Researcher: The target is a PAS domain S-box protein from Spirochaetota, possibly a single domain of it, and the binder is a nanobody.

Target sequence: MDIQIYKNIFDKSPLGYALHKIIIDEKGIPIDYQFLDVNIAFERMTGLKISEIIGKTLKQVLPNIVNDSFDWIKAYGQIALNGTEMEFEQYSETLKKYYKIYVYSPEKYYFITTFIDITSLKQDKNNFKN

Starting nanobody: QVQLQESGGGLVQAGGSLRLSCAVSGISLGITRFYWYRQAPGKQRELVAIIIGDVFTPYADSAKGRFTISRDNTKNTVYLQMDNLKPEDTAVYYCNAYRGGEDYWGQGTQVTVSS

The two are predicted to dock like this:
Amino acid sequence: MDIQIYKNIFDKSPLGYALHKIIIDEKGIPIDYQFLDVNIAFERMTGLKISEIIGKTLKQVLPNIVNDSFDWIKAYGQIALNGTEMEFEQYSETLKKYYKIYVYSPEKYYFITTFIDITSLKQDKNNFKN
Amino acid sequence: QVQLQESGGGLVQAGGSLRLSCAVSGISLGITRFYWYRQAPGKQRELVAIIIGDVFTPYADSAKGRFTISRDNTKNTVYLQMDNLKPEDTAVYYCNAYRGGEDYWGQGTQVTVSS
Repeated sequence: MDIQIYKNIFDKSPLGYALHKIIIDEKGIPIDYQFLDVNIAFERMTGLKISEIIGKTLKQVLPNIVNDSFDWIKAYGQIALNGTEMEFEQYSETLKKYYKIYVYSPEKYYFITTFIDITSLKQDKNNFKN
Repeated sequence: QVQLQESGGGLVQAGGSLRLSCAVSGISLGITRFYWYRQAPGKQRELVAIIIGDVFTPYADSAKGRFTISRDNTKNTVYLQMDNLKPEDTAVYYCNAYRGGEDYWGQGTQVTVSS
């Protein structure tokens, strides 16, 4: 893989990017995950600042996220444990946005998300069905 | 103000090793990605290695298996260990970081590999 592609994704992509490490309990069950890296698009789409979130866990940064209907920790935790990937669309009640998300694990216990805010697209699509 | 300063360059015979250091000073909170570039005379600057979050370390094909990027957060320093050096590795090596739309560059350190 051309190493320059990594730099372009991290530095300049309009897609949000985050690198995380899962936190597991004694039985190997995902219970949280840590922010290791985000890009500027991540900050713009989520309102979270890299200087305030790096090194912290999801529950420290977004304590209400556990109340979202989608179980972010379980979904991403399984990807990081199994070395798999997934592409899906999902609403976050905490962030009040729809996202199109691609997630994969570059190394066991780690996962990378890339995503885009599709809230406007979801609203336009719903209007079209009327 | 983030400042980067490289050191550890020099003259080495082919097959030898060098360890480059990039000292990071100033306000570096939120800088999680570091890069090593190199530029040989008359050539474009090329990306050699990346370190992200102390664990994800992609390498250019020319560096794989010979170069190792690492970071010591207690010393605020990024390293490039270069082993089995070749004359083609002769270049000025630059440390780079990117945050908030801004590139931060060191002044470079010369590496010269004699045959």

How does the nanobody sit on the target?

Modeller: It has no reliable placement. All structures and outcomes here are computed predictions, not measurements. Numbering runs sequentially along each chain, without an antibody scheme. Each mutant is compared with the template, the best design so far.

Researcher: What happens with arginine in place of both Tyr59 in CDR2 and Asp103 in CDR3?

Modeller: Predicted binding is weaker. The substitutions add positive charge, but neither design docks convincingly, so contacts cannot explain the difference.

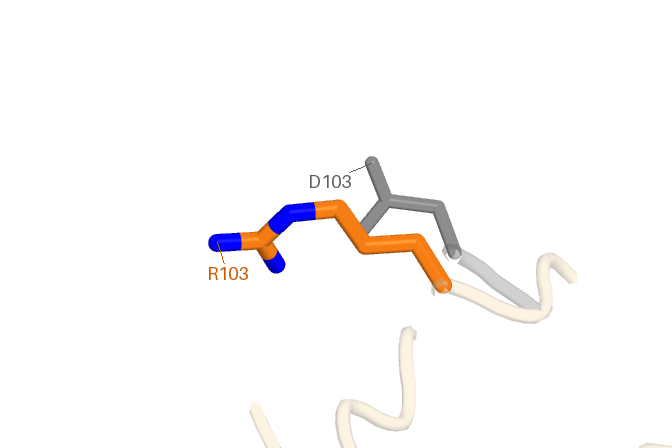
Arginine in place of Asp103, with old side chains gray, new ones orange and target residues blue, though none is close enough to appear here. The close-ups each come from a single predicted structure, whose polar contacts are dashed; the discussion ignores those that don't recur across predictions.

Researcher: What about lysine in place of Arg33 in CDR1, methionine in place of Ile52 in CDR2, and, in CDR3, glutamate in place of Arg99 and glutamine in place of Asp103?

Modeller: The calculation disfavors this mutant. Its placement is still uncertain, and no single substitution can be blamed.

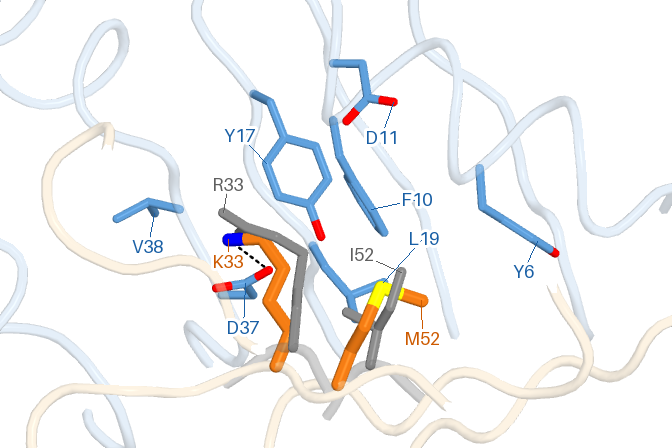
Lysine in place of Arg33 and methionine in place of Ile52, with target Phe10, Asp11 and Asp37.

Researcher: And valine in place of Arg33 alone?

Modeller: Predicted binding weakens. A long, charged side chain becomes short and nonpolar, but there is no dependable interface to interpret. The starting design remains the template.

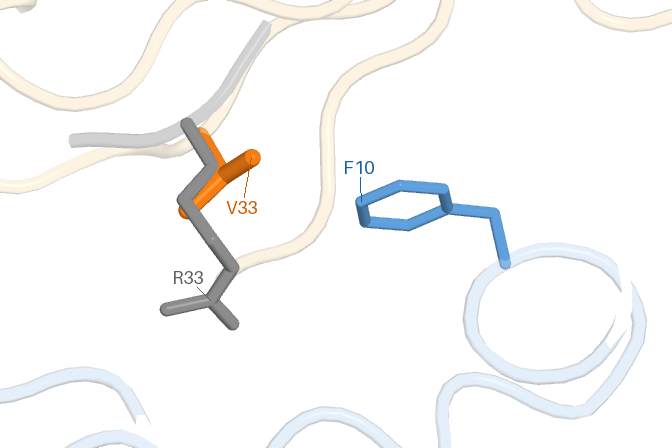
Valine in place of Arg33, with target Phe10.

Researcher: What does arginine in place of Pro58, in CDR2, do?

Modeller: Predicted binding is stronger, and a well-defined pose appears. Arg58 lies against target Ile3 and Tyr6 and forms a salt bridge with target Glu107. Its long stem and charged tip plausibly suit a nonpolar patch with an acid alongside, though removing proline may also free the backbone. This becomes the template.

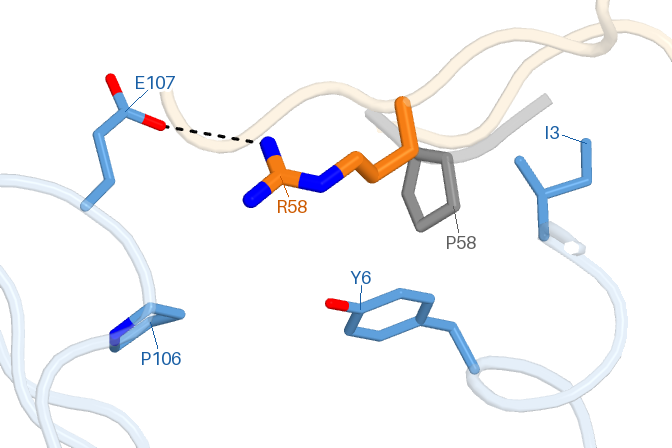
Arginine in place of Pro58, with target Ile3, Tyr6, Pro106 and Glu107.

Researcher: Take alanine in place of Arg33 and histidine in place of Tyr35 in CDR1, with tryptophan in place of Gly53 and tyrosine in place of Phe56 in CDR2.

Modeller: The calculation strongly disfavors that, and the pose dissolves. In the template, Arg33 forms salt bridges with target Asp11 and Asp37, Tyr35 rests on target Lys7, and Gly53 grazes target Leu36. Phe56 sits among target Tyr6, Leu19, Pro106 and Tyr110. Lost charge pairing, extra bulk or a hydroxyl in nonpolar surroundings could each contribute.

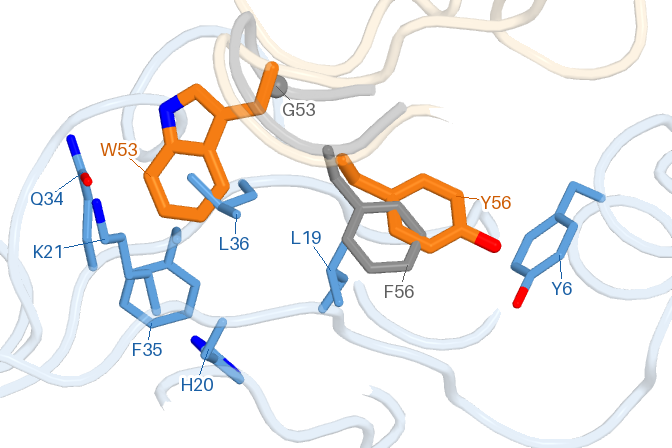
Tyrosine in place of Phe56 and tryptophan in place of Gly53, with target Tyr6, Leu19 and Leu36.

Researcher: How about tryptophan in place of Arg33, with asparagine in place of Gly53, tyrosine in place of Val55 and glycine in place of Arg58 in CDR2?

Modeller: Predicted binding is far weaker, with no settled pose. Both salt-bridging arginines are gone, and larger residues replace Gly53, beside target Leu36, and Val55, which touches target Leu36 and Tyr110. Their effects cannot be separated.

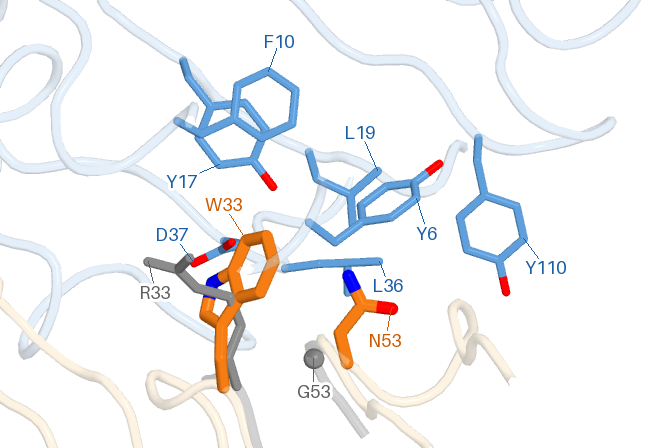
Tryptophan in place of Arg33 and asparagine in place of Gly53, with target Phe10, Leu36 and Asp37.

Researcher: What does valine in place of Arg33 do on this template?

Modeller: Predicted binding is much weaker. This substitution alone is enough to lose the pose. Valine has neither the reach nor the charge to pair with target Asp11 and Asp37, which suggests that Arg33 anchors the interface.

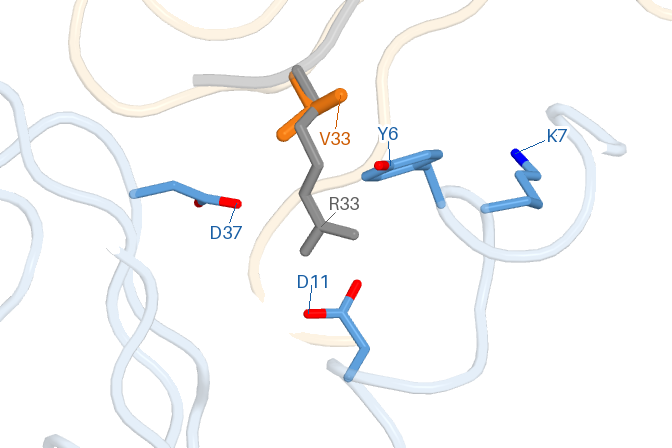
Valine in place of Arg33, with target Lys7, Asp11 and Asp37.

Researcher: Consider phenylalanine in place of Gly30 and asparagine in place of Thr32 in CDR1, plus phenylalanine in place of Arg99 and glutamate in place of Asp103.

Modeller: This mutant is favored by the calculation and becomes the template. Phe30 rests on target Ser51, which glycine only brushed. Asn32 keeps threonine's hydrogen bond to target Asp37 and adds one to the target's Leu36 backbone, but gives up packing on target Asp37 and Ile54. Phe99 makes no lasting contact, where arginine skimmed target Ile50 and Ser51, and Glu103 preserves the salt bridge to target Lys7.

Nearby, Arg33 gains a hydrogen bond to the target's Phe10 backbone, and Tyr35 gains one to target Asp11. Better polar pairing may explain the gain, but the credit belongs to the group.

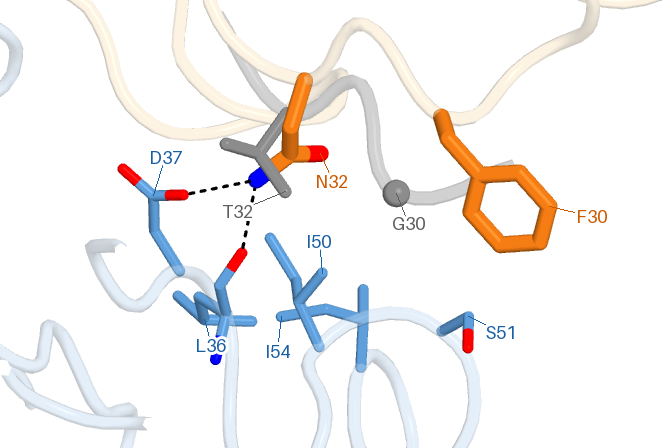
Asparagine in place of Thr32 and phenylalanine in place of Gly30, with target Leu36, Asp37 and Ser51.

Researcher: And leucine in place of Ile52?

Modeller: Predicted binding is weaker. Isoleucine contacts target Phe10, Leu19 and Asp37, while leucine contacts target Phe10 and Tyr17. Neighbors adjust: binder Ile50 gains target Lys7, but Asn32 loses its hydrogen bond to target Asp37 and Phe30 leaves target Ser51. The different branching may shift how the loops sit in this template.

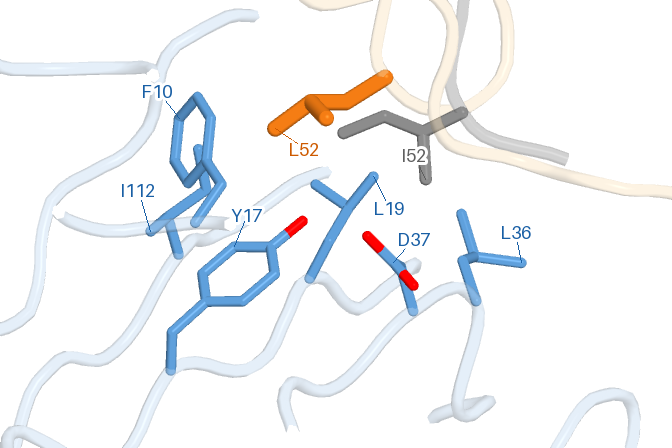
Leucine in place of Ile52, with target Phe10, Tyr17, Leu19 and Asp37.

Researcher: What about phenylalanine in place of Tyr35?

Modeller: The calculation disfavors it. Tyrosine lies against target Lys7 and Asp11 and hydrogen-bonds to that aspartate. Without the hydroxyl, the ring contacts target Phe10 instead. Arg33 also loses its backbone hydrogen bond, and framework Leu47 leaves target Lys7. The hydroxyl seems to keep this region aligned.

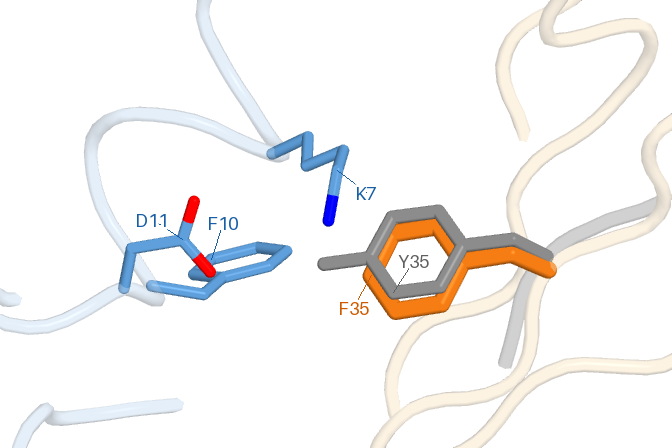
Phenylalanine in place of Tyr35, with target Lys7, Phe10 and Asp11.

Researcher: Suppose we have asparagine in place of Phe30, aspartate in place of Arg58, arginine in place of Phe99 and leucine in place of Gly100, also in CDR3.

Modeller: Predicted binding is far weaker, and the placement becomes unreliable. In the template, Phe30 touches target Ser51, while Phe99 and Gly100 have no stable contacts. Arg58 pairs with target Glu107 and hydrogen-bonds to the target's Pro106 backbone. Aspartate there could repel the glutamate, though this mutant does not isolate that effect.

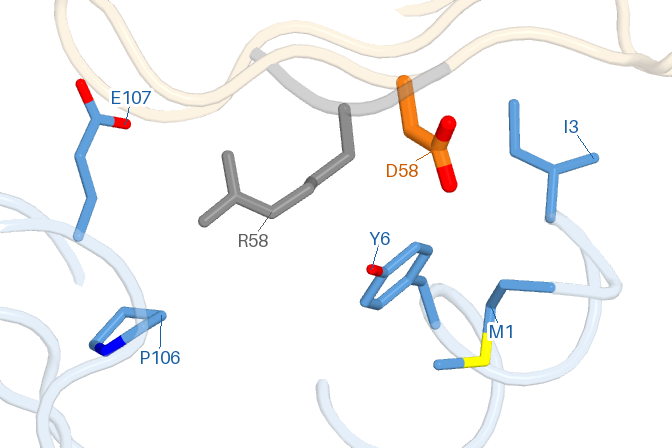
Aspartate in place of Arg58, with target Ile3, Tyr6, Pro106 and Glu107.

Researcher: How does the template take proline in place of Ile52 and glycine in place of Arg58, with CDR3 carrying tryptophan in place of Tyr98 and aspartate in place of Glu103?

Modeller: This is heavily disfavored by the calculation, with no credible pose. Glycine removes the Arg58 side chain, and proline may distort CDR2 where Ile52 meets target Phe10. Tryptophan enlarges a ring lying on target Asp11 and Lys12. Aspartate at binder position 103 reaches target Lys7 in an earlier template, so it seems the least likely cause.

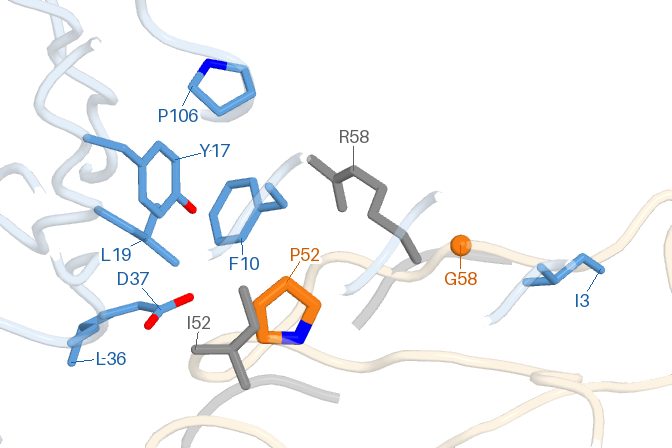
Proline in place of Ile52 and glycine in place of Arg58, with target Ile3, Phe10 and Leu19.

Researcher: What about just aspartate in place of Asn32?

Modeller: Predicted binding is much weaker, and the pose is lost. Asparagine hydrogen-bonds to target Asp37 and the target's Leu36 backbone. Aspartate is almost the same size, but lacks the side-chain donor and would bring negative charge next to another acid, a likely reason.

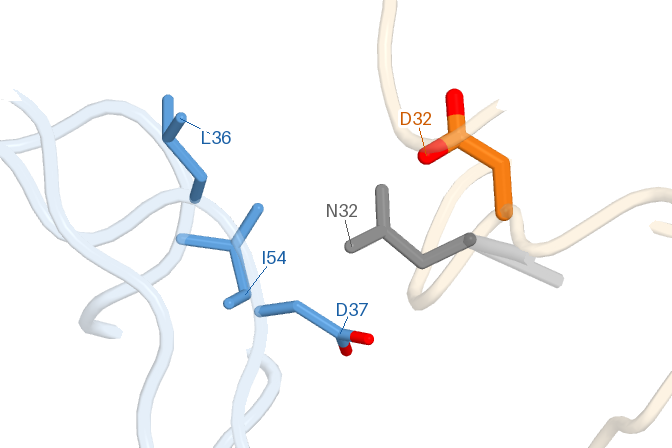
Aspartate in place of Asn32, with target Leu36, Asp37 and Ile54.

Researcher: And glycine in place of both Phe30 and Asn32?

Modeller: The calculation strongly disfavors the pair, again leaving no clear pose. Glycine cannot supply the ring against target Ser51 or the side-chain hydrogen bonding around target Asp37, and may loosen CDR1. An earlier template docks with Gly30, so suspicion falls more on binder position 32.

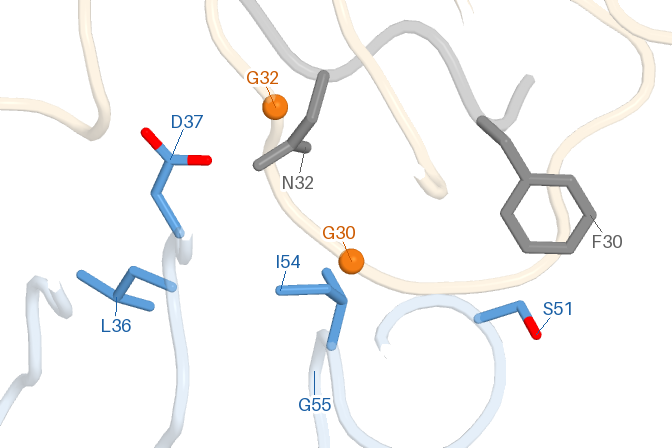
Glycine in place of Asn32 and Phe30, with target Leu36, Asp37 and Ser51.

Researcher: What happens with leucine in place of Ile52 together with alanine in place of Gly101, in CDR3?

Modeller: Predicted binding is far stronger, making this the template. Ala101 rests on target Ile40, where glycine has no consistent contact. Leu52 again meets target Phe10 and Tyr17, and Asn32 and Phe30 lose the same contacts as before. New packing joins Leu29 to target Ile54, Asn32 to target Leu36, and Val55 to target Glu107.

Only Ala101 distinguishes this from the disfavored leucine mutant, so it makes the difference in that background, perhaps by adding nonpolar contact and steadying CDR3. Whether it needs Leu52 is unknown.

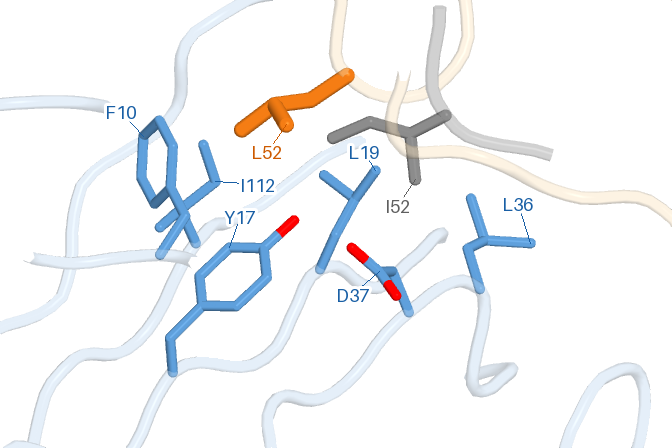
Leucine in place of Ile52, with target Phe10, Tyr17 and Leu19.

Researcher: What about phenylalanine in place of Tyr59?

Modeller: Predicted binding is essentially unchanged, so the template stays. Either ring only grazes target Ile3, suggesting that the hydroxyl matters little here. Arg33 picks up contact with target Tyr17, without evident benefit.

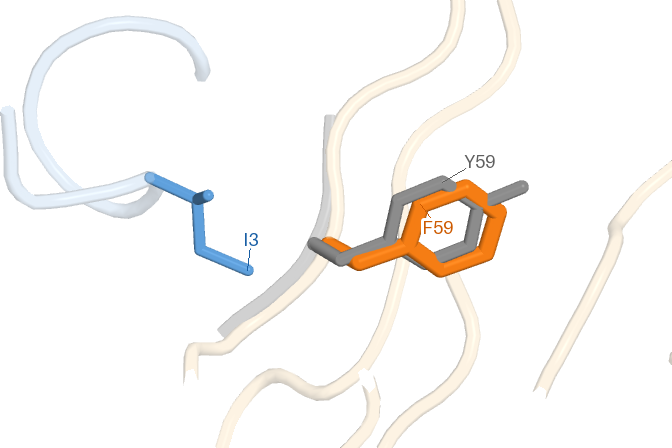
Phenylalanine in place of Tyr59, with target Ile3.

Researcher: And leucine in place of Ile50 with methionine in place of Asp54, both in the binder's CDR2?

Modeller: Predicted binding is far weaker, with no trustworthy pose. Binder Ile50 fits against target Ile3 and Lys7, while Asp54 only skims target Glu107 and Tyr110. Altered branching could spoil that fit, or losing aspartate could reshape the loop.

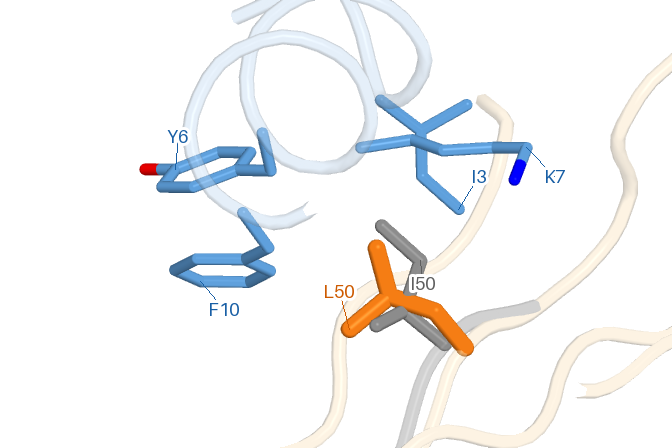
Leucine in place of binder Ile50, with target Ile3, Tyr6, Lys7 and Phe10.

Researcher: Which design is best overall?

Modeller: The one carrying Phe30, Asn32, Leu52, Arg58, Phe99, Ala101 and Glu103. Its predicted binding is far stronger than the starting design's, and its modelled interface is well defined.

Final nanobody: QVQLQESGGGLVQAGGSLRLSCAVSGISLFINRFYWYRQAPGKQRELVAIILGDVFTRYADSAKGRFTISRDNTKNTVYLQMDNLKPEDTAVYYCNAYFGAEEYWGQGTQVTVSS

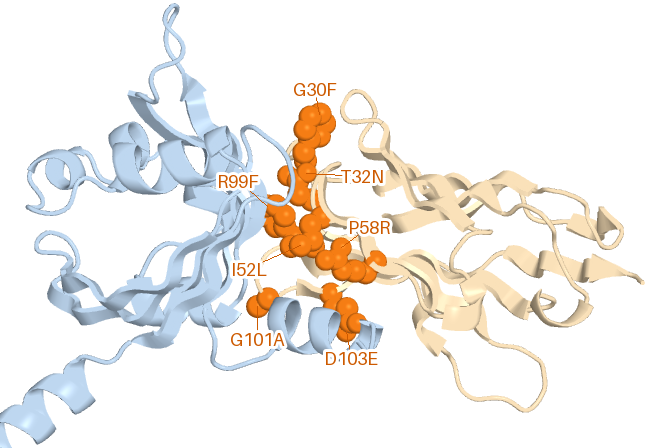
The final complex, with the target pale blue, the binder pale orange and side chains that differ from the start as orange spheres.

Researcher: What does this target want from a binder?

Modeller: The predictions favor polar partners for target Asp11 and Asp37: Arg33 bridging both, the Tyr35 hydroxyl bonding to the former, and a neutral donor such as Asn32 near the latter. They also favor Arg58, which in the final design packs against and hydrogen-bonds to target Tyr6, without its earlier salt bridge.

Nonpolar side chains supply much of the rest, although most are not examined singly. Binder Leu47 and Ile50 cover target Ile3 and Lys7, Leu52 and Phe56 meet target Phe10, and Tyr98 lies on target Asp11 and Lys12. Phe99 now reaches target Ile50, Ser51 and Ile54, and the small Ala101 touches target Ile40.

In the binder, the predictions argue against an acid at position 32, a short nonpolar residue at 33, losing the hydroxyl at 35, and leucine at 52 without Ala101. Every mutant that gives up Arg58 is also strongly disfavored, though always alongside other substitutions.